# Substitutions in a minibinder against CwlJ

The target is the cell wall hydrolase CwlJ from Bacillus subtilis.

Target sequence: MAVVRATSADVDLMARLLRAEAEGEGKQGMLLVGNVGINRLRANCSDFKGLRTIRQMIYQPHAFEAVTHGYFYQRARDSERALARRSINGERRWPAKFSLWYFRPQGDCPAQWYNQPFVARFKSHCFYQPTAETCENVYNTF

Starting binder sequence: SMETFKKLLAEFEKLNQEIKDDFESGKLTTKQTLDKIQALFQKMAAKAYKQLPTKDANELLRKVSDGLIKLMLLVFAND

A model of the two together, with the target as the first chain:
Amino acid sequence: MAVVRATSADVDLMARLLRAEAEGEGKQGMLLVGNVGINRLRANCSDFKGLRTIRQMIYQPHAFEAVTHGYFYQRARDSERALARRSINGERRWPAKFSLWYFRPQGDCPAQWYNQPFVARFKSHCFYQPTAETCENVYNTF
Amino acid sequence: SMETFKKLLAEFEKLNQEIKDDFESGKLTTKQTLDKIQALFQKMAAKAYKQLPTKDANELLRKVSDGLIKLMLLVFAND
């Protein structure tokens, strides 16, 4: 059952994001990206206050590098759409369960991302969850 | 302190091994194992920042995270 409002167009958009951001990270890496995106939308905290739709979450300025490249605008596969539906249905998993940020470093993962604590690295992506001061909601509402 | 650091690391290693053993023996499903991984991470993070200086807590949690990633990858080997 969806945990956020999503049209079929939103599912396709999410699938393109997962493919473009994490296709090289495999199925699990794409699910982690989806988990972060859904967390941002549902937590509605910090830099993510005011996000109301999957489209707004994906196109939020500076949120995802992928939306600036042509690969994002190509059609995603059925397999990526299935992963998008799992994310939209609220599937969460460590290290993304409470994470609001990830990025690909040029080396080791820093211990903090703008003062937010490190969780873990999955393949190329470093994941970060908020302090309670920054966003208690991600820990309490899902 | 170094003693506190070693105690917390040993606690983590014991609990992580227990989860691994329970998963491999069939006592835990994939979902239950992932939930336990999440809970163990949060437990160790809370203890580390409460009981250690930030620099040492960060070092401990890097070791915790590395161990939990290995366990997660074992779980997903069958996914």

All structures and effects on binding are computed rather than measured, and are at best reasonable guesses.

## Helix 2 and the target's aromatic residues

The first step puts lysine in place of the binder's Glu18, alanine in place of Gln38 and methionine in place of Gln42. The variant is predicted to associate more readily than the starting binder and becomes the parent sequence, the best design so far. Ala38 keeps contact with target Trp94 but gives up Lys97 and Phe98. Met42 trades a hydrogen bond to target Gln129 for contact with Tyr139 while staying against Phe98, a plausible setting for a flexible nonpolar chain. Position 18, in helix 1, makes no lasting contact either way. No single substitution can be credited.

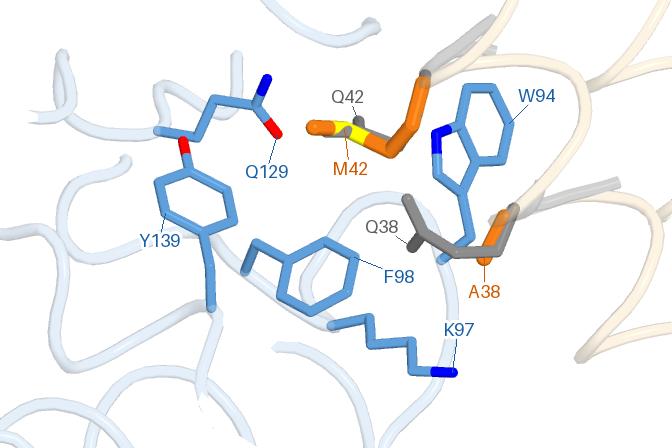
Methionine in place of Gln42 and alanine in place of Gln38, with old side chains gray, new ones orange, and target Trp94, Lys97, Phe98, Gln129 and Tyr139 blue. These views use one predicted model apiece and draw its polar contacts as dashes; only those that persist from model to model count as bonds in the text.

## Helix 3 near target Phe118 and Phe122

What valine in place of binder Leu61 does to predicted binding is improve it, and the substitution is kept. Leucine has no persistent contact, and valine only grazes target Phe118. Elsewhere, binder Ser65 meets target Trp94 and loses its hydrogen bond to the backbone of target Val119, while binder Asp79 gains a salt bridge with target Arg86. The benefit may therefore come from a small resettling of the helix.

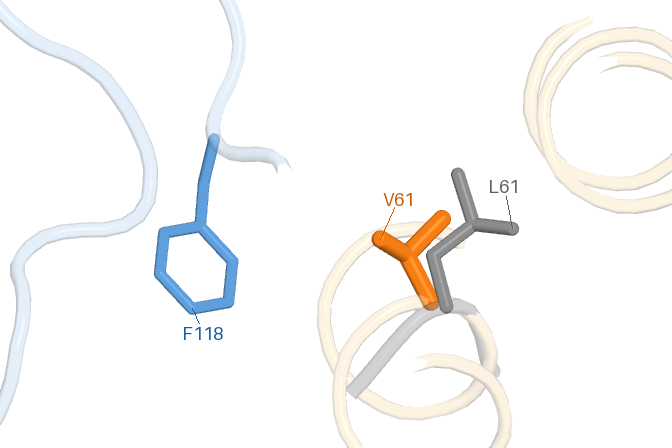
Valine in place of Leu61, with target Phe118.

With phenylalanine in place of binder Met72, predicted affinity is severely compromised. Methionine rests on target Pro95 and Phe122, whereas the ring meets target Gln60 and Pro61 in a different binding arrangement. The rigid side chain seems not to fit the original site in this parent sequence.

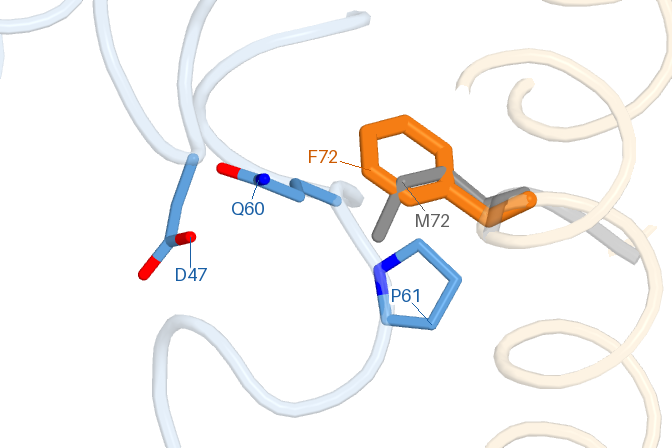
Phenylalanine in place of Met72, parent overlaid, with target Asp47, Gln60 and Pro61.

## Around target Arg93

The binder is next changed by tyrosine in place of Leu34, leucine in place of Ile37 and serine in place of Phe76. What follows for predicted binding is a large impairment. In the parent sequence, these positions touch target Arg93, Trp94, and both Gln28 and Arg93, respectively. The variant cannot be placed reliably, so its contacts cannot identify the cause.

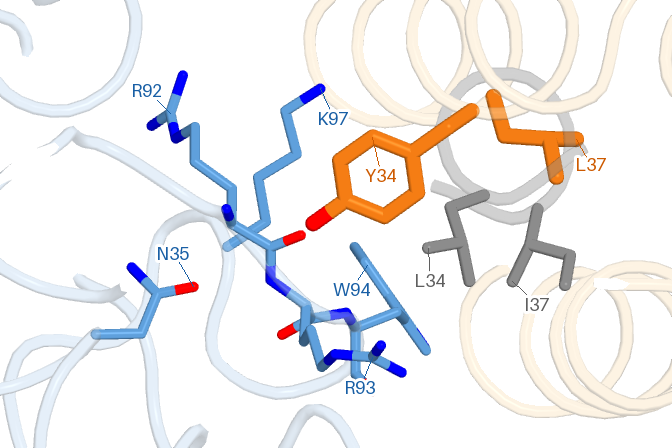
Tyrosine in place of Leu34 and leucine in place of Ile37, with target Asn35, Arg92, Arg93, Trp94 and Lys97.

Due to arginine in place of binder Leu73, tyrosine in place of Phe76 and tryptophan in place of Asp79, the modelled interaction is badly undermined, and its geometry is uncertain. Leu73 ordinarily brushes target Phe122, Phe76 lies against target Gln28 and Arg93, and Asp79 forms salt bridges with target Arg86 and Arg93. Losing that negative charge while adding a positive one near these arginines is a plausible cause, though neither change is isolated.

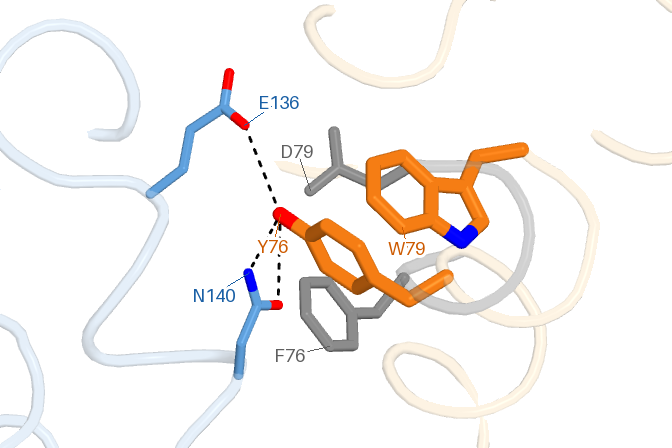
Tyrosine in place of Phe76 and tryptophan in place of Asp79, parent overlaid, with target Glu136 and Asn140.

## Around target Trp94 and Lys97

The prediction for leucine in place of binder Ser65 puts it far below the parent sequence, without a dependable binding position. Serine sits against target Trp94 and Ala120, where there may be too little room for a larger residue, even a hydrophobic one.

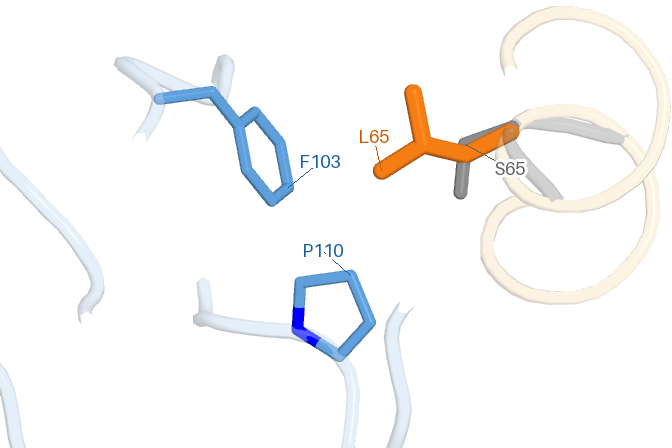
Leucine in place of Ser65, parent overlaid, with target Phe103 and Pro110.

The variant with isoleucine in place of binder Leu68 is expected to associate far less readily than the parent sequence. Leucine lies against target Trp94, while the variant's placement is unclear. The two side chains are the same size, but isoleucine branches nearer the backbone, which may disturb the fit or the helix.

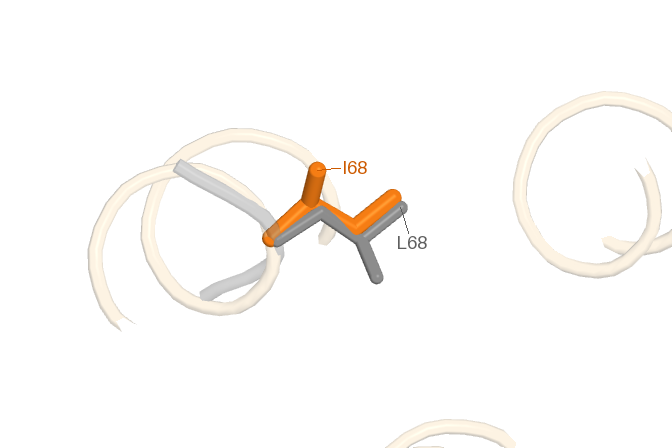
Isoleucine in place of Leu68, parent overlaid.

Glutamine in place of binder Asp35 sharply reduces predicted binding and leaves the complex poorly defined. Aspartate forms a salt bridge with target Lys97 that a neutral amide cannot reproduce, suggesting that this charge pair helps position helix 2.

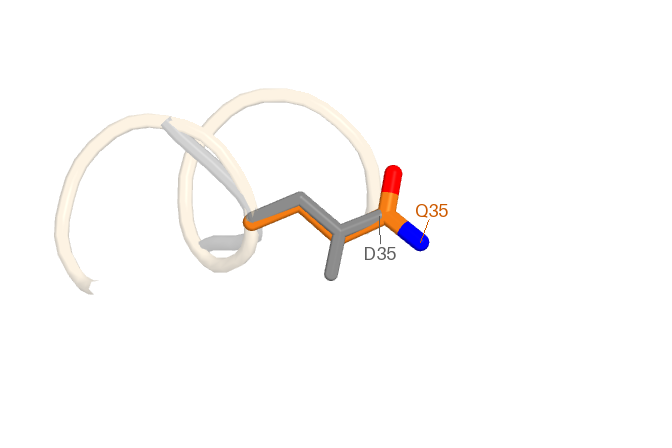
Glutamine in place of Asp35, parent overlaid.

For tryptophan in place of binder Phe41, isoleucine in place of Asn58 and phenylalanine in place of Met72, computed affinity is heavily compromised. The original residues contact target Trp94 and Val119, Ala111, and Pro95 and Phe122, respectively, and no trustworthy arrangement replaces these contacts. Phe72 alone is already damaging in this parent sequence and could account for the result.

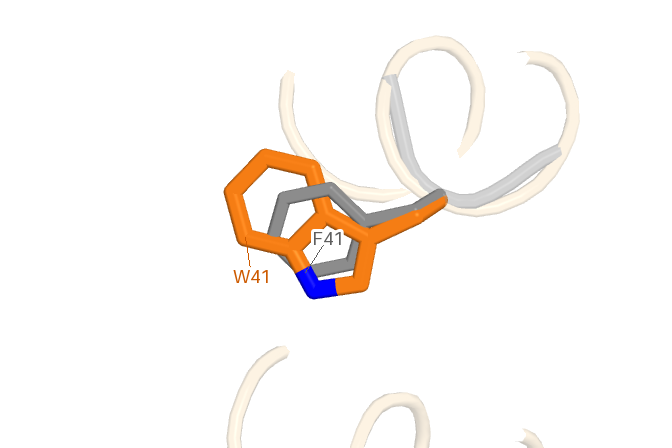
Tryptophan in place of Phe41, parent overlaid.

## The end of helix 3 and target Gln28

The next step puts serine in place of binder Phe76 alone. Predicted binding is enhanced, and Ser76 joins the parent sequence. It retains contact with target Gln28 and hydrogen-bonds to target Arg93, which the ring simply leaned on, while binder Ile69 gains contact with target Phe122. A small hydroxyl-bearing residue appears to suit these polar neighbours. The earlier loss with Ser76 thus probably involves Tyr34, Leu37 or both.

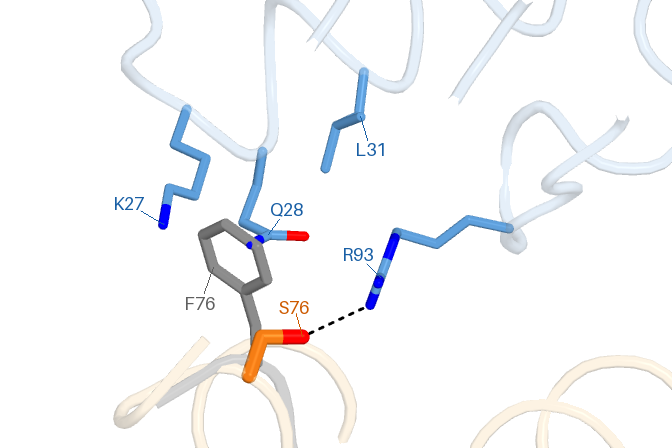
Serine in place of Phe76, with target Lys27, Gln28, Leu31 and Arg93.

With phenylalanine in place of Met72 in this new parent sequence, the predicted strength of the interaction is essentially undisturbed, and methionine stays. The ring keeps methionine's contact with target Phe122 and adds Gln28, Arg93 and Trp94. However, binder Ile69 loses target Pro95, and binder Ser76 loses its hydrogen bond. Removing the bulky Phe76, one helical turn away, may have made room for a ring at position 72.

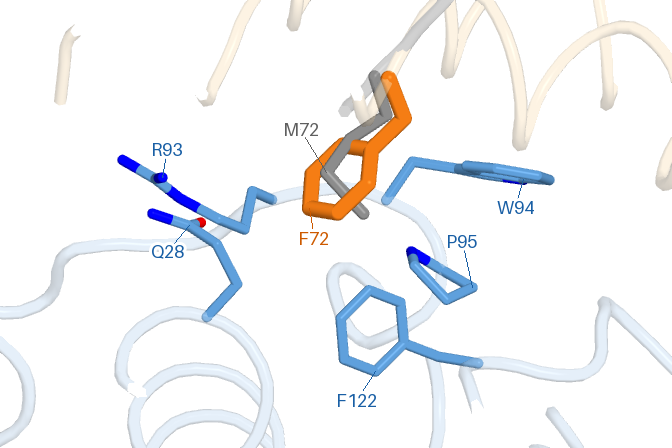
Phenylalanine in place of Met72, with target Gln28, Arg93, Trp94, Pro95 and Phe122.

## Target Trp94 and the neighbouring strand

Leucine in place of binder Phe41 falls far below the parent sequence in predicted binding, with no settled position on the target. Phenylalanine spans target Trp94 and Val119, a space the smaller, nonaromatic leucine may not fill.

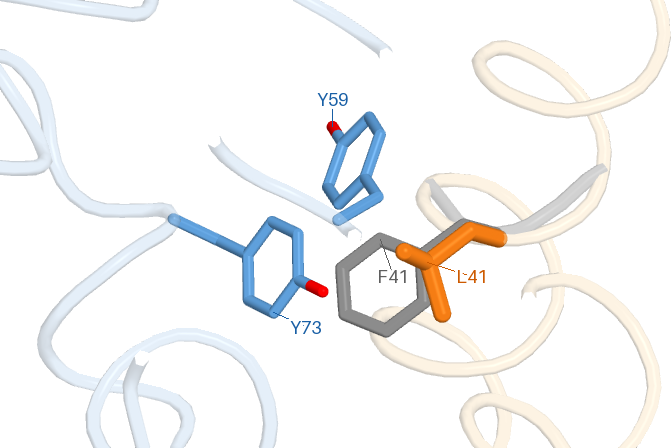
Leucine in place of Phe41, parent overlaid, with target Tyr59 and Tyr73.

With tryptophan in place of Phe41, the binder is predicted to associate less readily than the parent sequence. The larger ring retains target Trp94 and Val119, reaches Gln129 and hydrogen-bonds to the Val119 backbone. Binder Ser65 also bonds to that backbone but leaves Trp94, and binder Asp79 loses a hydrogen bond to target Gln28. These losses may outweigh the local gains.

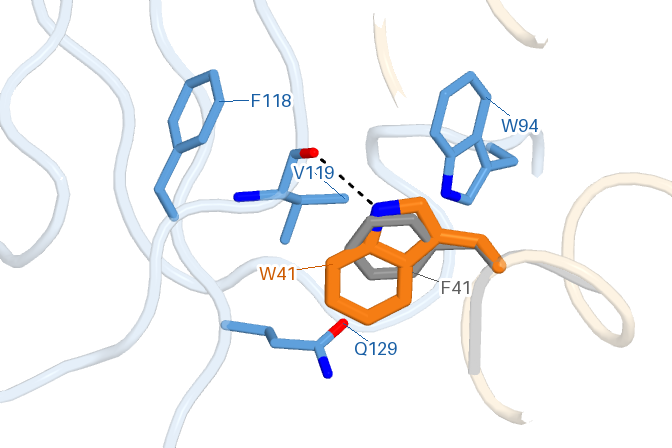
Tryptophan in place of Phe41, with target Trp94, Phe118, Val119 and Gln129.

What lysine in place of binder Ser65 does to modelled binding is reduce it greatly. Serine's fit against target Trp94 and Ala120 gives way to an unresolved arrangement. Since charged lysine and nonpolar leucine fare alike, size is the likely problem.

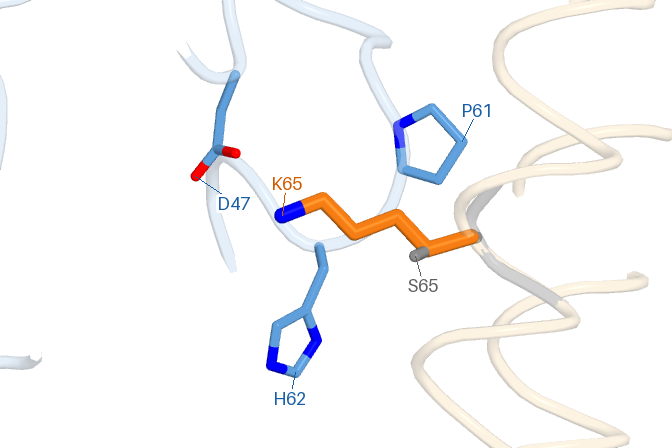
Lysine in place of Ser65, parent overlaid, with target Asp47, Pro61 and His62.

Expected affinity with glutamate in place of binder Ala38 is strongly compromised. Alanine touches only target Trp94, whereas glutamate adds contact with Arg93, a hydrogen bond to the Trp94 backbone and a salt bridge with Lys97. The binder shifts, however, separating its Asp35 from target Lys97, its Met42 from target Tyr139 and its Asn58 from target Ala111. Binder Lys31 also approaches the like-charged target Arg93. Glutamate may compete with Asp35 for the same lysine and pull the helix out of position.

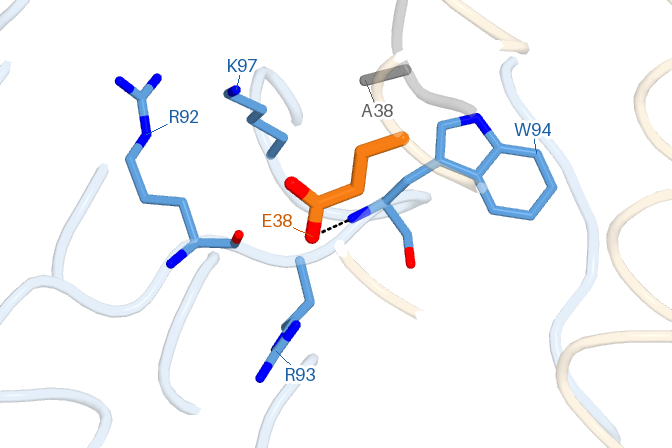
Glutamate in place of Ala38, with target Arg92, Arg93, Trp94 and Lys97.

## The whole interface

The best design carries Lys18, Ala38, Met42, Val61 and Ser76. It is predicted to bind far better than the starting binder, with a confidently modelled interface.

Final sequence: SMETFKKLLAEFEKLNQKIKDDFESGKLTTKQTLDKIAALFMKMAAKAYKQLPTKDANELVRKVSDGLIKLMLLVSAND

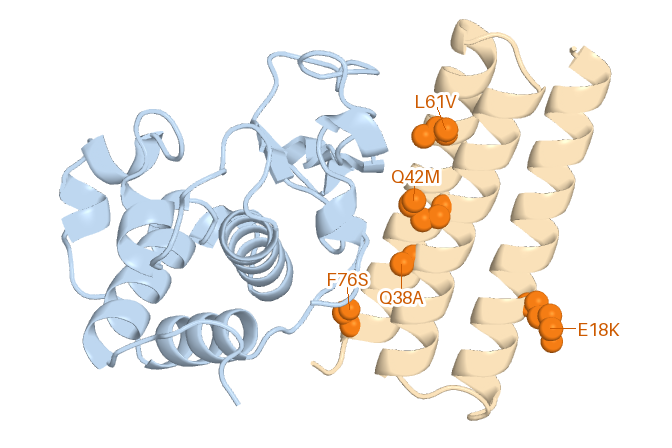
The final complex, with the target pale blue, the binder pale orange and side chains that differ from the start as orange spheres.

The predictions favor a close fit around target Trp94, supplied by binder Ile37, Ala38, Phe41, Ser65, Leu68 and Ile69. They prefer phenylalanine at 41 to leucine or tryptophan, leucine at 68 to isoleucine, and small residues at 38 and 65. Nonpolar contacts extend this core, with binder Met42 on target Phe98 and Tyr139, and binder Ile69, Met72 and Leu73 on target Phe122. Valine is preferred to leucine at binder position 61.

At the edges, the predictions favor acidic and small polar residues: binder Asp35 for target Lys97, binder Asp79 for target Arg86 and Arg93, and binder Ser76 beside target Gln28 and Arg93. In the binder, they argue against neutralizing position 35, adding glutamate at 38, enlarging 65, or placing phenylalanine at both 72 and 76.